# Nanobody swaps against a Balneolales PIN domain protein

The target was a predicted nucleic acid-binding protein from Balneolales that contains a PIN domain.

Target sequence: MSKLLVDTNVLVYGIDQDSQFYSKARDVIENTKNQLFTTSKNLSEFLAVVTRSSGYDLEPDLALEILEEIIAGVTILYPNHESLAIFLELIGRYSPTGLRVHDFEMISIGLAHEVDEFATFNIRDFEPIKEVSLLKL

Starting nanobody, numbered sequentially along the chain: EVQLVESGGGLVKPGGSLRLSCAASGFTISKYRMAWFRQAPGKEREFVSKITISGRIKYADSVKGRFTISRDNAKNSLYLQMNSLRAEDTAVYYCARGPLVFFGGPVIWGQGTLVTVSS

This is the structural model for those sequences.
Amino acid sequence: MSKLLVDTNVLVYGIDQDSQFYSKARDVIENTKNQLFTTSKNLSEFLAVVTRSSGYDLEPDLALEILEEIIAGVTILYPNHESLAIFLELIGRYSPTGLRVHDFEMISIGLAHEVDEFATFNIRDFEPIKEVSLLKL
Amino acid sequence: EVQLVESGGGLVKPGGSLRLSCAASGFTISKYRMAWFRQAPGKEREFVSKITISGRIKYADSVKGRFTISRDNAKNSLYLQMNSLRAEDTAVYYCARGPLVFFGGPVIWGQGTLVTVSS
């Protein structure tokens, strides 16, 4: 079993049949050789993305039921003292700005739990980061 | 093999009670939305109650206050306690496993159990 941390965009595209990324997201989600992980932050981000009125505009009750499904089948990682220490070290090393800081929060949580392989469609943002391996999508 | 097997149906007088059971095999019920539906003769199958993965419960208006859904994850079973039964509750009751949106998967139905409420 390969431990794989999935980014919010993989979760979102995994339910969006109209997305050009749907098929690749399904390949990740349906591969039984993957043990899937995500973070508690990715769960809240998922809800925000899928309920946004200018986007998917899912009914909140439906969005929550889908989230419950994800929680039942994906291992959820939580921040802790070690992830904060890793976060500060990575921020110091890579000096990210703006919203890219959130990518480092997710990475730090993964690394603190010994998960260093990531699935994301934001390849360019993650490629420079030496501490992670990216699943080829 | 994925199966849902209902039991506990029977003939009962108005005002009486019955407890329906649904034994699940081939999957873990706590990972799915689970529901009861019913179908009266000559009518469409209608929603009765559901319990979500996290345990949130919903009822059709016609059964609120009289029916109670529950599940026992250790026994992998779903229950419907039916109190204050009325003639209108006469139907075949079906246990259902809800579809999966994220992981993919169809609705799964049991074969049903007949409840007859009659004098």

All structures and binding effects described here were computed, and none was measured.

## The CDR3 tip

The first design swapped the nanobody's Phe103 to Asn, and computed binding went down. In CDR3, the phenyl ring had rested against target Ile29, Glu69 and Gly73, while its backbone hydrogen-bonded to Arg26 and Glu69. The variant could not be placed reliably, but a small polar amide probably covered that surface poorly. The starting nanobody remained the current lead.

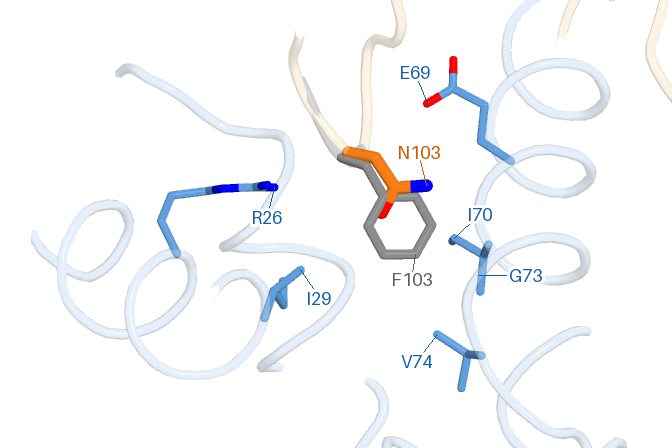
Phe103 to Asn, with the old side chain in gray, the new one in orange, and target residues including Ile29, Glu69 and Gly73 in blue. The close-ups each come from a single predicted structure, whose polar contacts are dashed; the discussion ignores those that don't recur across predictions.

Swapping Phe102 to Tyr and Gly104 to Asp was predicted to weaken binding. Phe102 had nestled among target Leu11, Ile15, Ile29 and Ile70, whereas Gly104 only grazed Arg26 and Glu69. No dependable pose emerged. Burying a hydroxyl in that hydrophobic pocket could have been costly, as could placing an acid near Glu69.

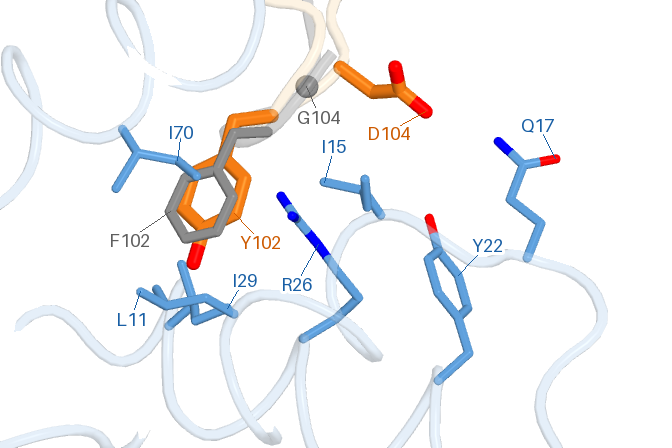
Phe102 to Tyr and Gly104 to Asp, with target Leu11, Ile15, Arg26 and Ile29.

A design combining Val101 to Arg with Phe102 to Leu underperformed in silico. Val101 had touched target Ile15 and Ile66, beside the pocket holding Phe102. The new arrangement was uncertain, though a charge on this nonpolar surface and a smaller pocket residue were both plausible liabilities.

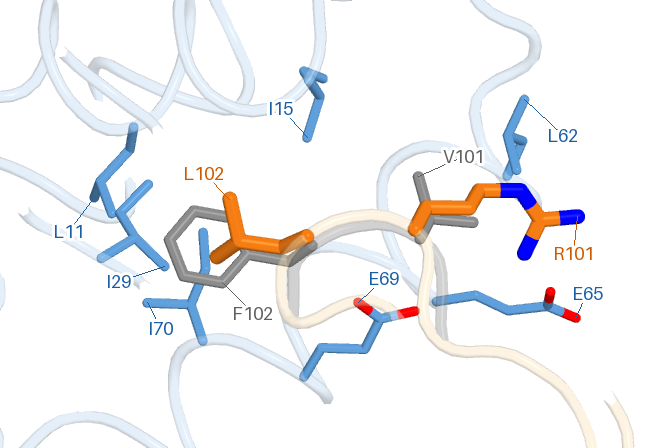
Val101 to Arg and Phe102 to Leu, near target Leu11, Ile15, Leu62 and Ile70.

## CDR2 and CDR3 along the acidic helix

In CDR2, Arg56 to Asn was predicted to diminish binding. The arginine had lain against target Leu64 and formed a salt bridge with Glu68. A short, neutral asparagine probably could not replace that reach and charge, although its own contacts were unresolved.

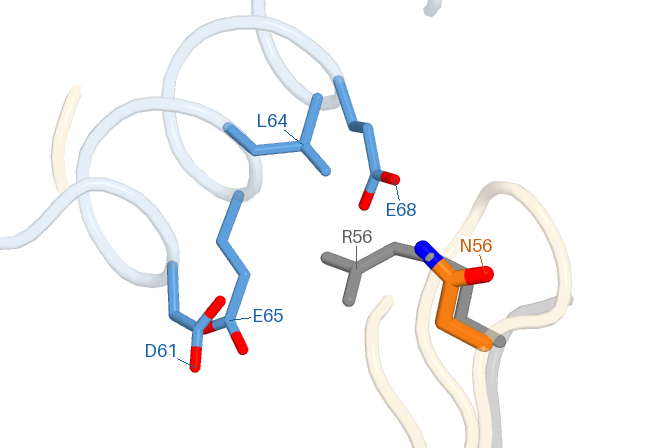
Arg56 to Asn, with target Asp61, Leu64, Glu65 and Glu68.

With Val101 to Ile, computed binding went up, and this design became the current lead. Isoleucine kept the contact with target Ile66 and the backbone hydrogen bond to Glu69. The Ile15 contact disappeared, as did a salt bridge from nanobody Lys58 to target Asp61. The larger side chain may have fitted more snugly, but the contacts did not explain the gain.

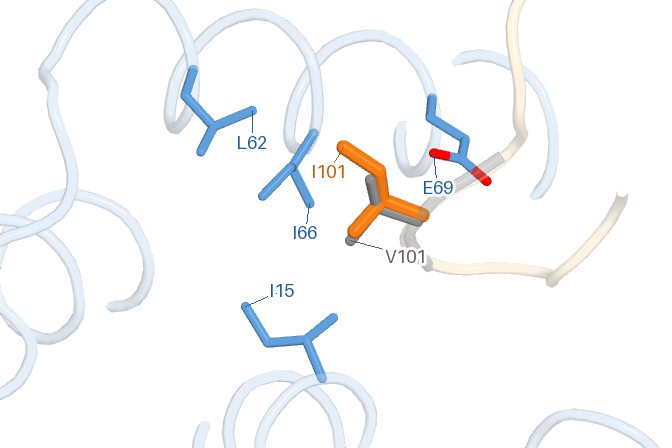
Val101 to Ile, among target Ile15, Leu62, Ile66 and Glu69.

Together, Thr52 to Arg and Ser54 to His were predicted to weaken binding sharply. Both original residues had hydrogen-bonded to target Glu68, and Thr52 also touched Glu65. The design had no well-defined pose. Although arginine suits an acidic surface in principle, there may have been too little room for bulky replacements so near the helix.

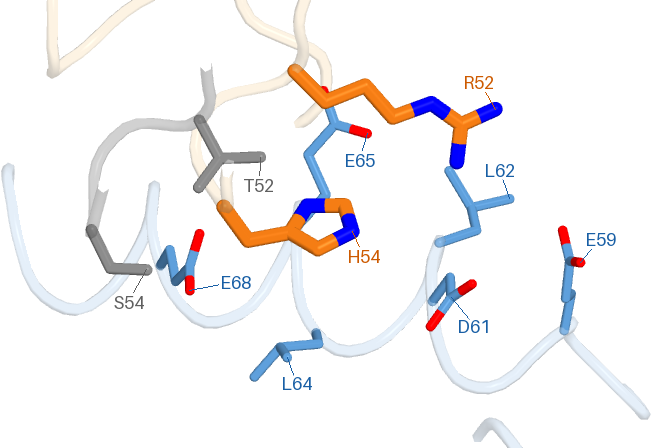
Thr52 to Arg and Ser54 to His, facing target Asp61, Glu65 and Glu68.

Back in CDR3, Phe103 to Tyr underperformed the current lead in silico. The swap added only a hydroxyl to the ring that had met target Ile29, Glu69 and Gly73. Tyrosine's placement was unreliable, but the result suggested little tolerance for extra length or polarity there.

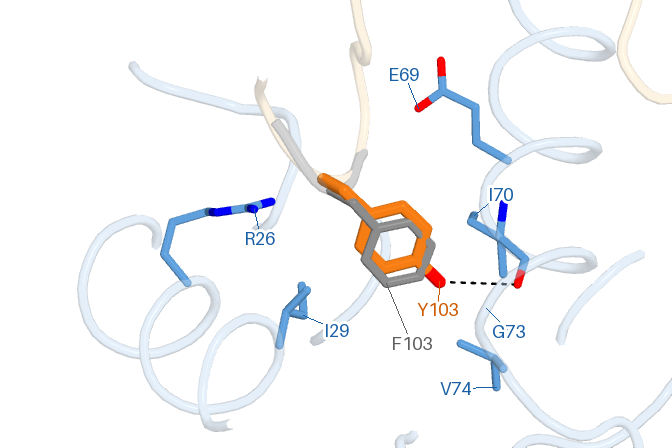
Phe103 to Tyr, beside target Ile29, Glu69, Gly73 and Val74.

Pairing Phe103 to Ile with Gly104 to Asn sent computed binding down steeply. Isoleucine offered target Ile29 and Gly73 a branched chain instead of a flat ring, while asparagine replaced a flexible glycine near Arg26. Either could have disturbed the loop, and no trustworthy structure distinguished them.

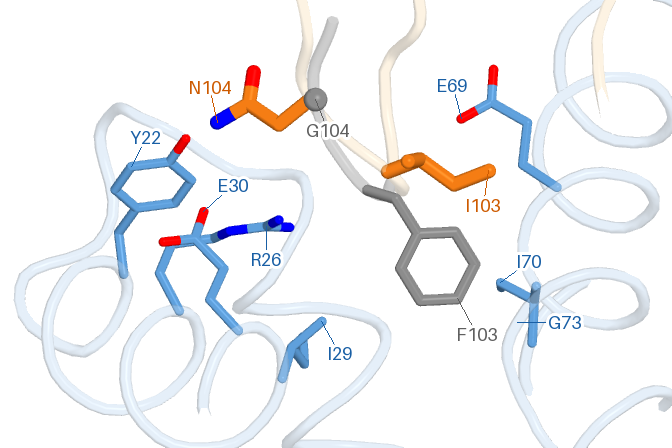
Phe103 to Ile and Gly104 to Asn, with target Arg26, Ile29 and Gly73.

The design carrying Ser54 to Asn and Leu100 to Phe underperformed by a wide margin in silico. Ser54 had hydrogen-bonded to target Glu68, and Leu100 had leaned on Glu69. Both swaps added bulk against the same helix, so crowding was possible, though the new contacts could not be established.

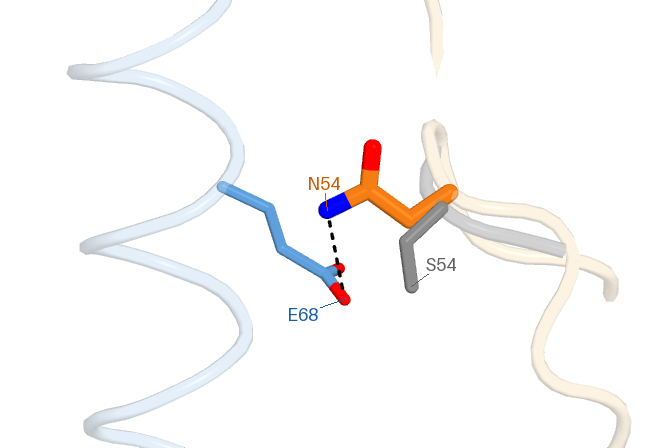
Ser54 to Asn, next to target Glu68.

Lys50 to Arg, made alongside Ile53 to His, was predicted to diminish binding greatly. Lys50 had formed a salt bridge with target Glu65, and Ile53 had lain across Glu68 and Glu69. The pose was unresolved. Since the positive charge was retained, arginine's different shape or the loss of isoleucine's nonpolar surface may have mattered.

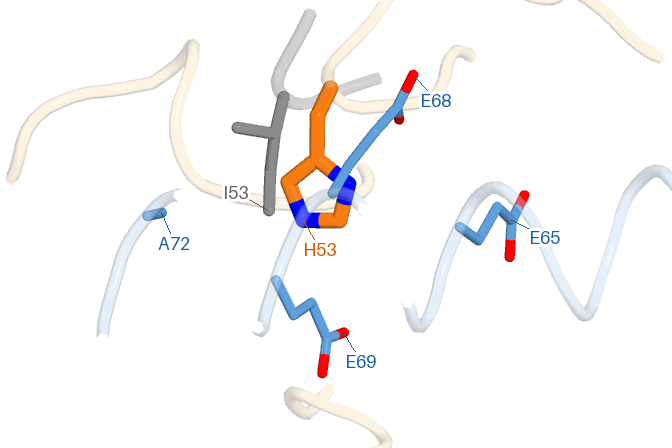
Ile53 to His, with target Glu65, Glu68, Glu69 and Ala72.

After Ile53 to Asn and Ile101 to Arg, computed binding fell far below that of the current lead. Ile53 had covered part of target Glu68 and Glu69, and Ile101 had met Ile66. No clear pose formed. Both designs with Arg101 had now lost ground, consistent with a hydrophobic preference there, but neither tested it alone.

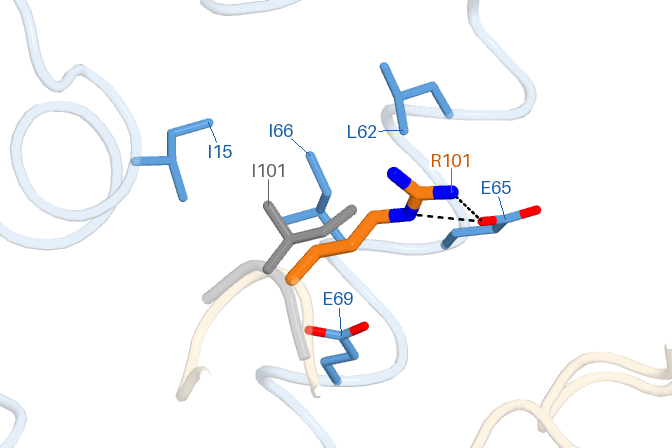
Ile101 to Arg, near target Ile15, Glu65, Ile66 and Glu69.

Combining Lys50 to Glu with Phe103 to Thr was predicted to weaken binding severely. The first swap turned the salt-bridge partner of target Glu65 into a like charge, and the second removed the ring lying against Ile29 and Gly73. Repulsion and lost packing were both reasonable explanations, though the complex could not be modelled with confidence.

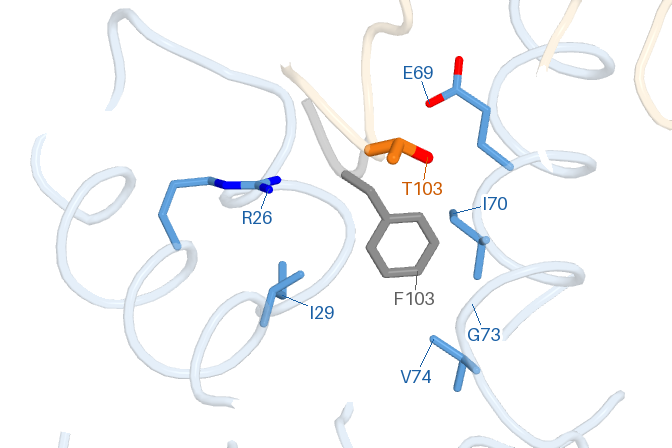
Phe103 to Thr, with target Arg26, Ile29, Glu69 and Gly73.

## The hydrophobic pocket and the interface rim

A design with Phe102 to Ile and Phe103 to Thr heavily underperformed in silico. The paired rings had spanned the target from Leu11 and Ile15 to Ile29 and Gly73. Their smaller, branched replacements found no convincing placement and probably could not fill that space.

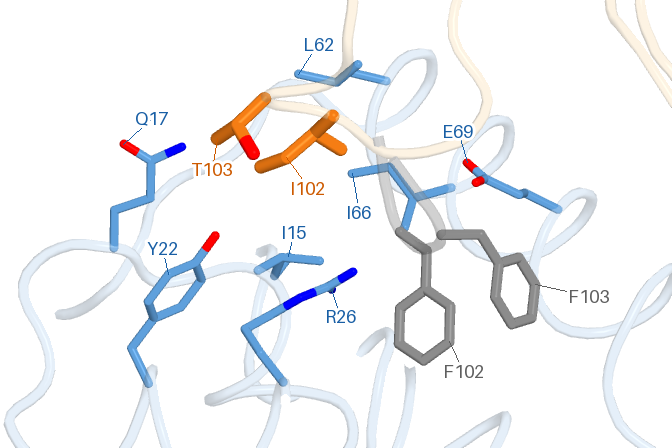
Phe102 to Ile and Phe103 to Thr, laid onto the earlier design's pose, with target Ile15, Arg26, Ile66 and Glu69.

Ser54 to Gly together with Pro99 to Lys was predicted to boost binding, and both swaps joined Ile101 in the current lead. Glycine gave up serine's packing against target Glu68 but hydrogen-bonded to it through the backbone. Nanobody position 99 made no lasting target contact before or after. The contacts left the gain unexplained, although either swap might have let its loop settle more comfortably.

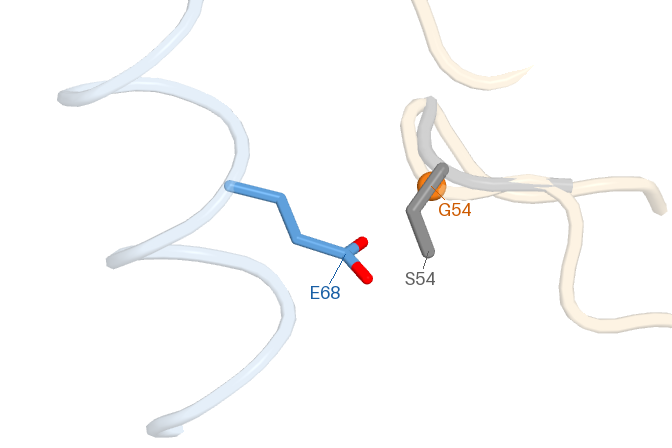
Ser54 to Gly, beside target Glu68.

Leu100 to Arg left computed binding essentially unchanged and was not carried forward. Both side chains rested against target Glu69, and arginine gained no salt bridge. Its aliphatic stem may simply have stood in for leucine.

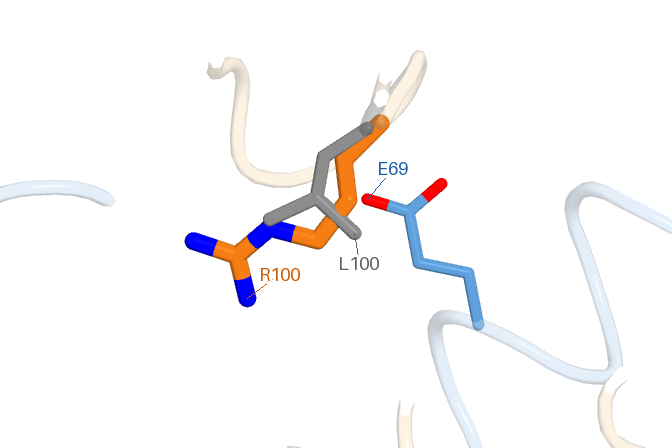
Leu100 to Arg, next to target Glu69.

With Phe103 to Arg, computed binding went down sharply. The backbone hydrogen bonds to target Arg26 and Glu69 survived, but packing against Ile29, Glu69 and Gly73 vanished. Elsewhere, nanobody Thr52 lost its hydrogen bond to target Glu68, while nanobody Arg33 gained a salt bridge to Glu69 and Phe102 reached target Val74. Those additions apparently could not make up for the missing ring.

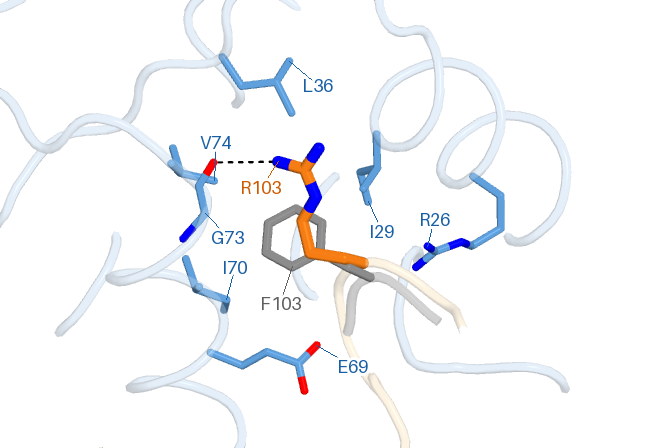
Phe103 to Arg, among target Arg26, Ile29, Glu69, Gly73 and Val74.

Swapping Ile57 to Thr and Gly104 to His was predicted to strengthen binding, and both entered the current lead. Histidine settled against target Arg26, which glycine had only brushed, while nanobody position 57 had no persistent contact in either form. Nanobody Arg33 gained a salt bridge to target Glu69, and Phe102 picked up target Ile66. Hydrogen bonds from Thr52 to target Glu68 and from the Phe103 backbone to target Arg26 were lost. The histidine contact was a plausible contributor, but neither swap was tested alone.

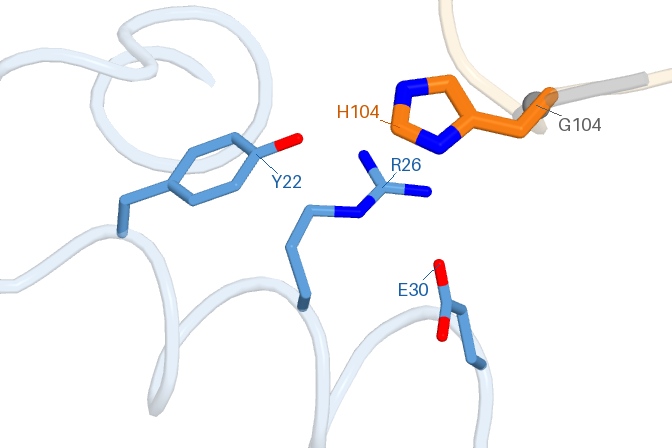
Gly104 to His, with target Tyr22, Arg26 and Glu30.

Phe103 to His plus His104 to Ile underperformed in silico. Ile104 still touched target Arg26. His103 kept its packing and backbone hydrogen bond with target Glu69 but lost Ile29 and Gly73, and nanobody Phe102 lost target Ile66. A smaller, more polar ring probably covered the patch less well, although Ile104 may also have contributed.

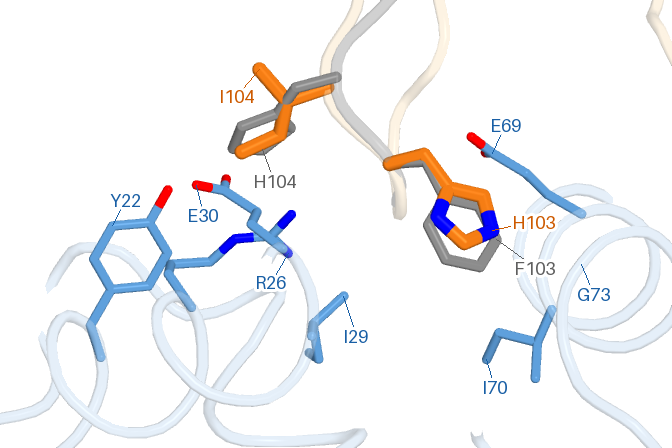
Phe103 to His and His104 to Ile, with target Arg26, Ile29, Glu69 and Gly73.

## The whole interface

The best design carried Ser54 to Gly, Ile57 to Thr, Pro99 to Lys, Val101 to Ile and Gly104 to His. It far outperformed the starting nanobody in silico, and its interface was predicted with moderate confidence.

Final sequence: EVQLVESGGGLVKPGGSLRLSCAASGFTISKYRMAWFRQAPGKEREFVSKITIGGRTKYADSVKGRFTISRDNAKNSLYLQMNSLRAEDTAVYYCARGKLIFFHGPVIWGQGTLVTVSS

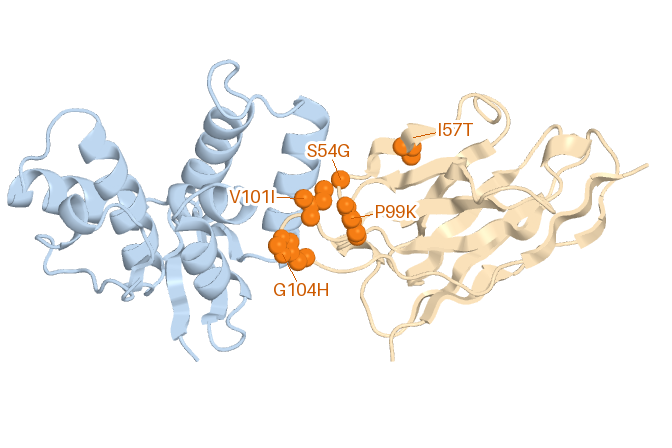
The final complex, with the target in pale blue, the nanobody in pale orange and side chains that differ from the start as orange spheres.

The predictions favored a hydrophobic CDR3 tip: Ile101 against target Ile66, Phe102 in the pocket lined by Leu11, Ile15, Ile29, Ile66 and Ile70, and Phe103 over Ile29 and Gly73. The backbone of this tip hydrogen-bonded to target Glu69. The evidence was firmest for Phe103, where every replacement tried alone lowered computed binding. On the nanobody's flanking positions, His104 was accommodated against target Arg26, and position 100 accepted leucine or arginine.

Along the acidic helix, the favored design kept nanobody Arg33, Lys50 and Arg56 as positive partners for target Glu65, Glu68 and Glu69, with nonpolar Ile53 between small residues at 52 and 54. The predictions argued against replacing either phenylalanine or giving up Arg56. They also disfavored bulk at nanobody positions 52 and 54, polarity at 53, charge at 101 and changes to Lys50, although these warnings, like that for Phe102, rested on paired swaps.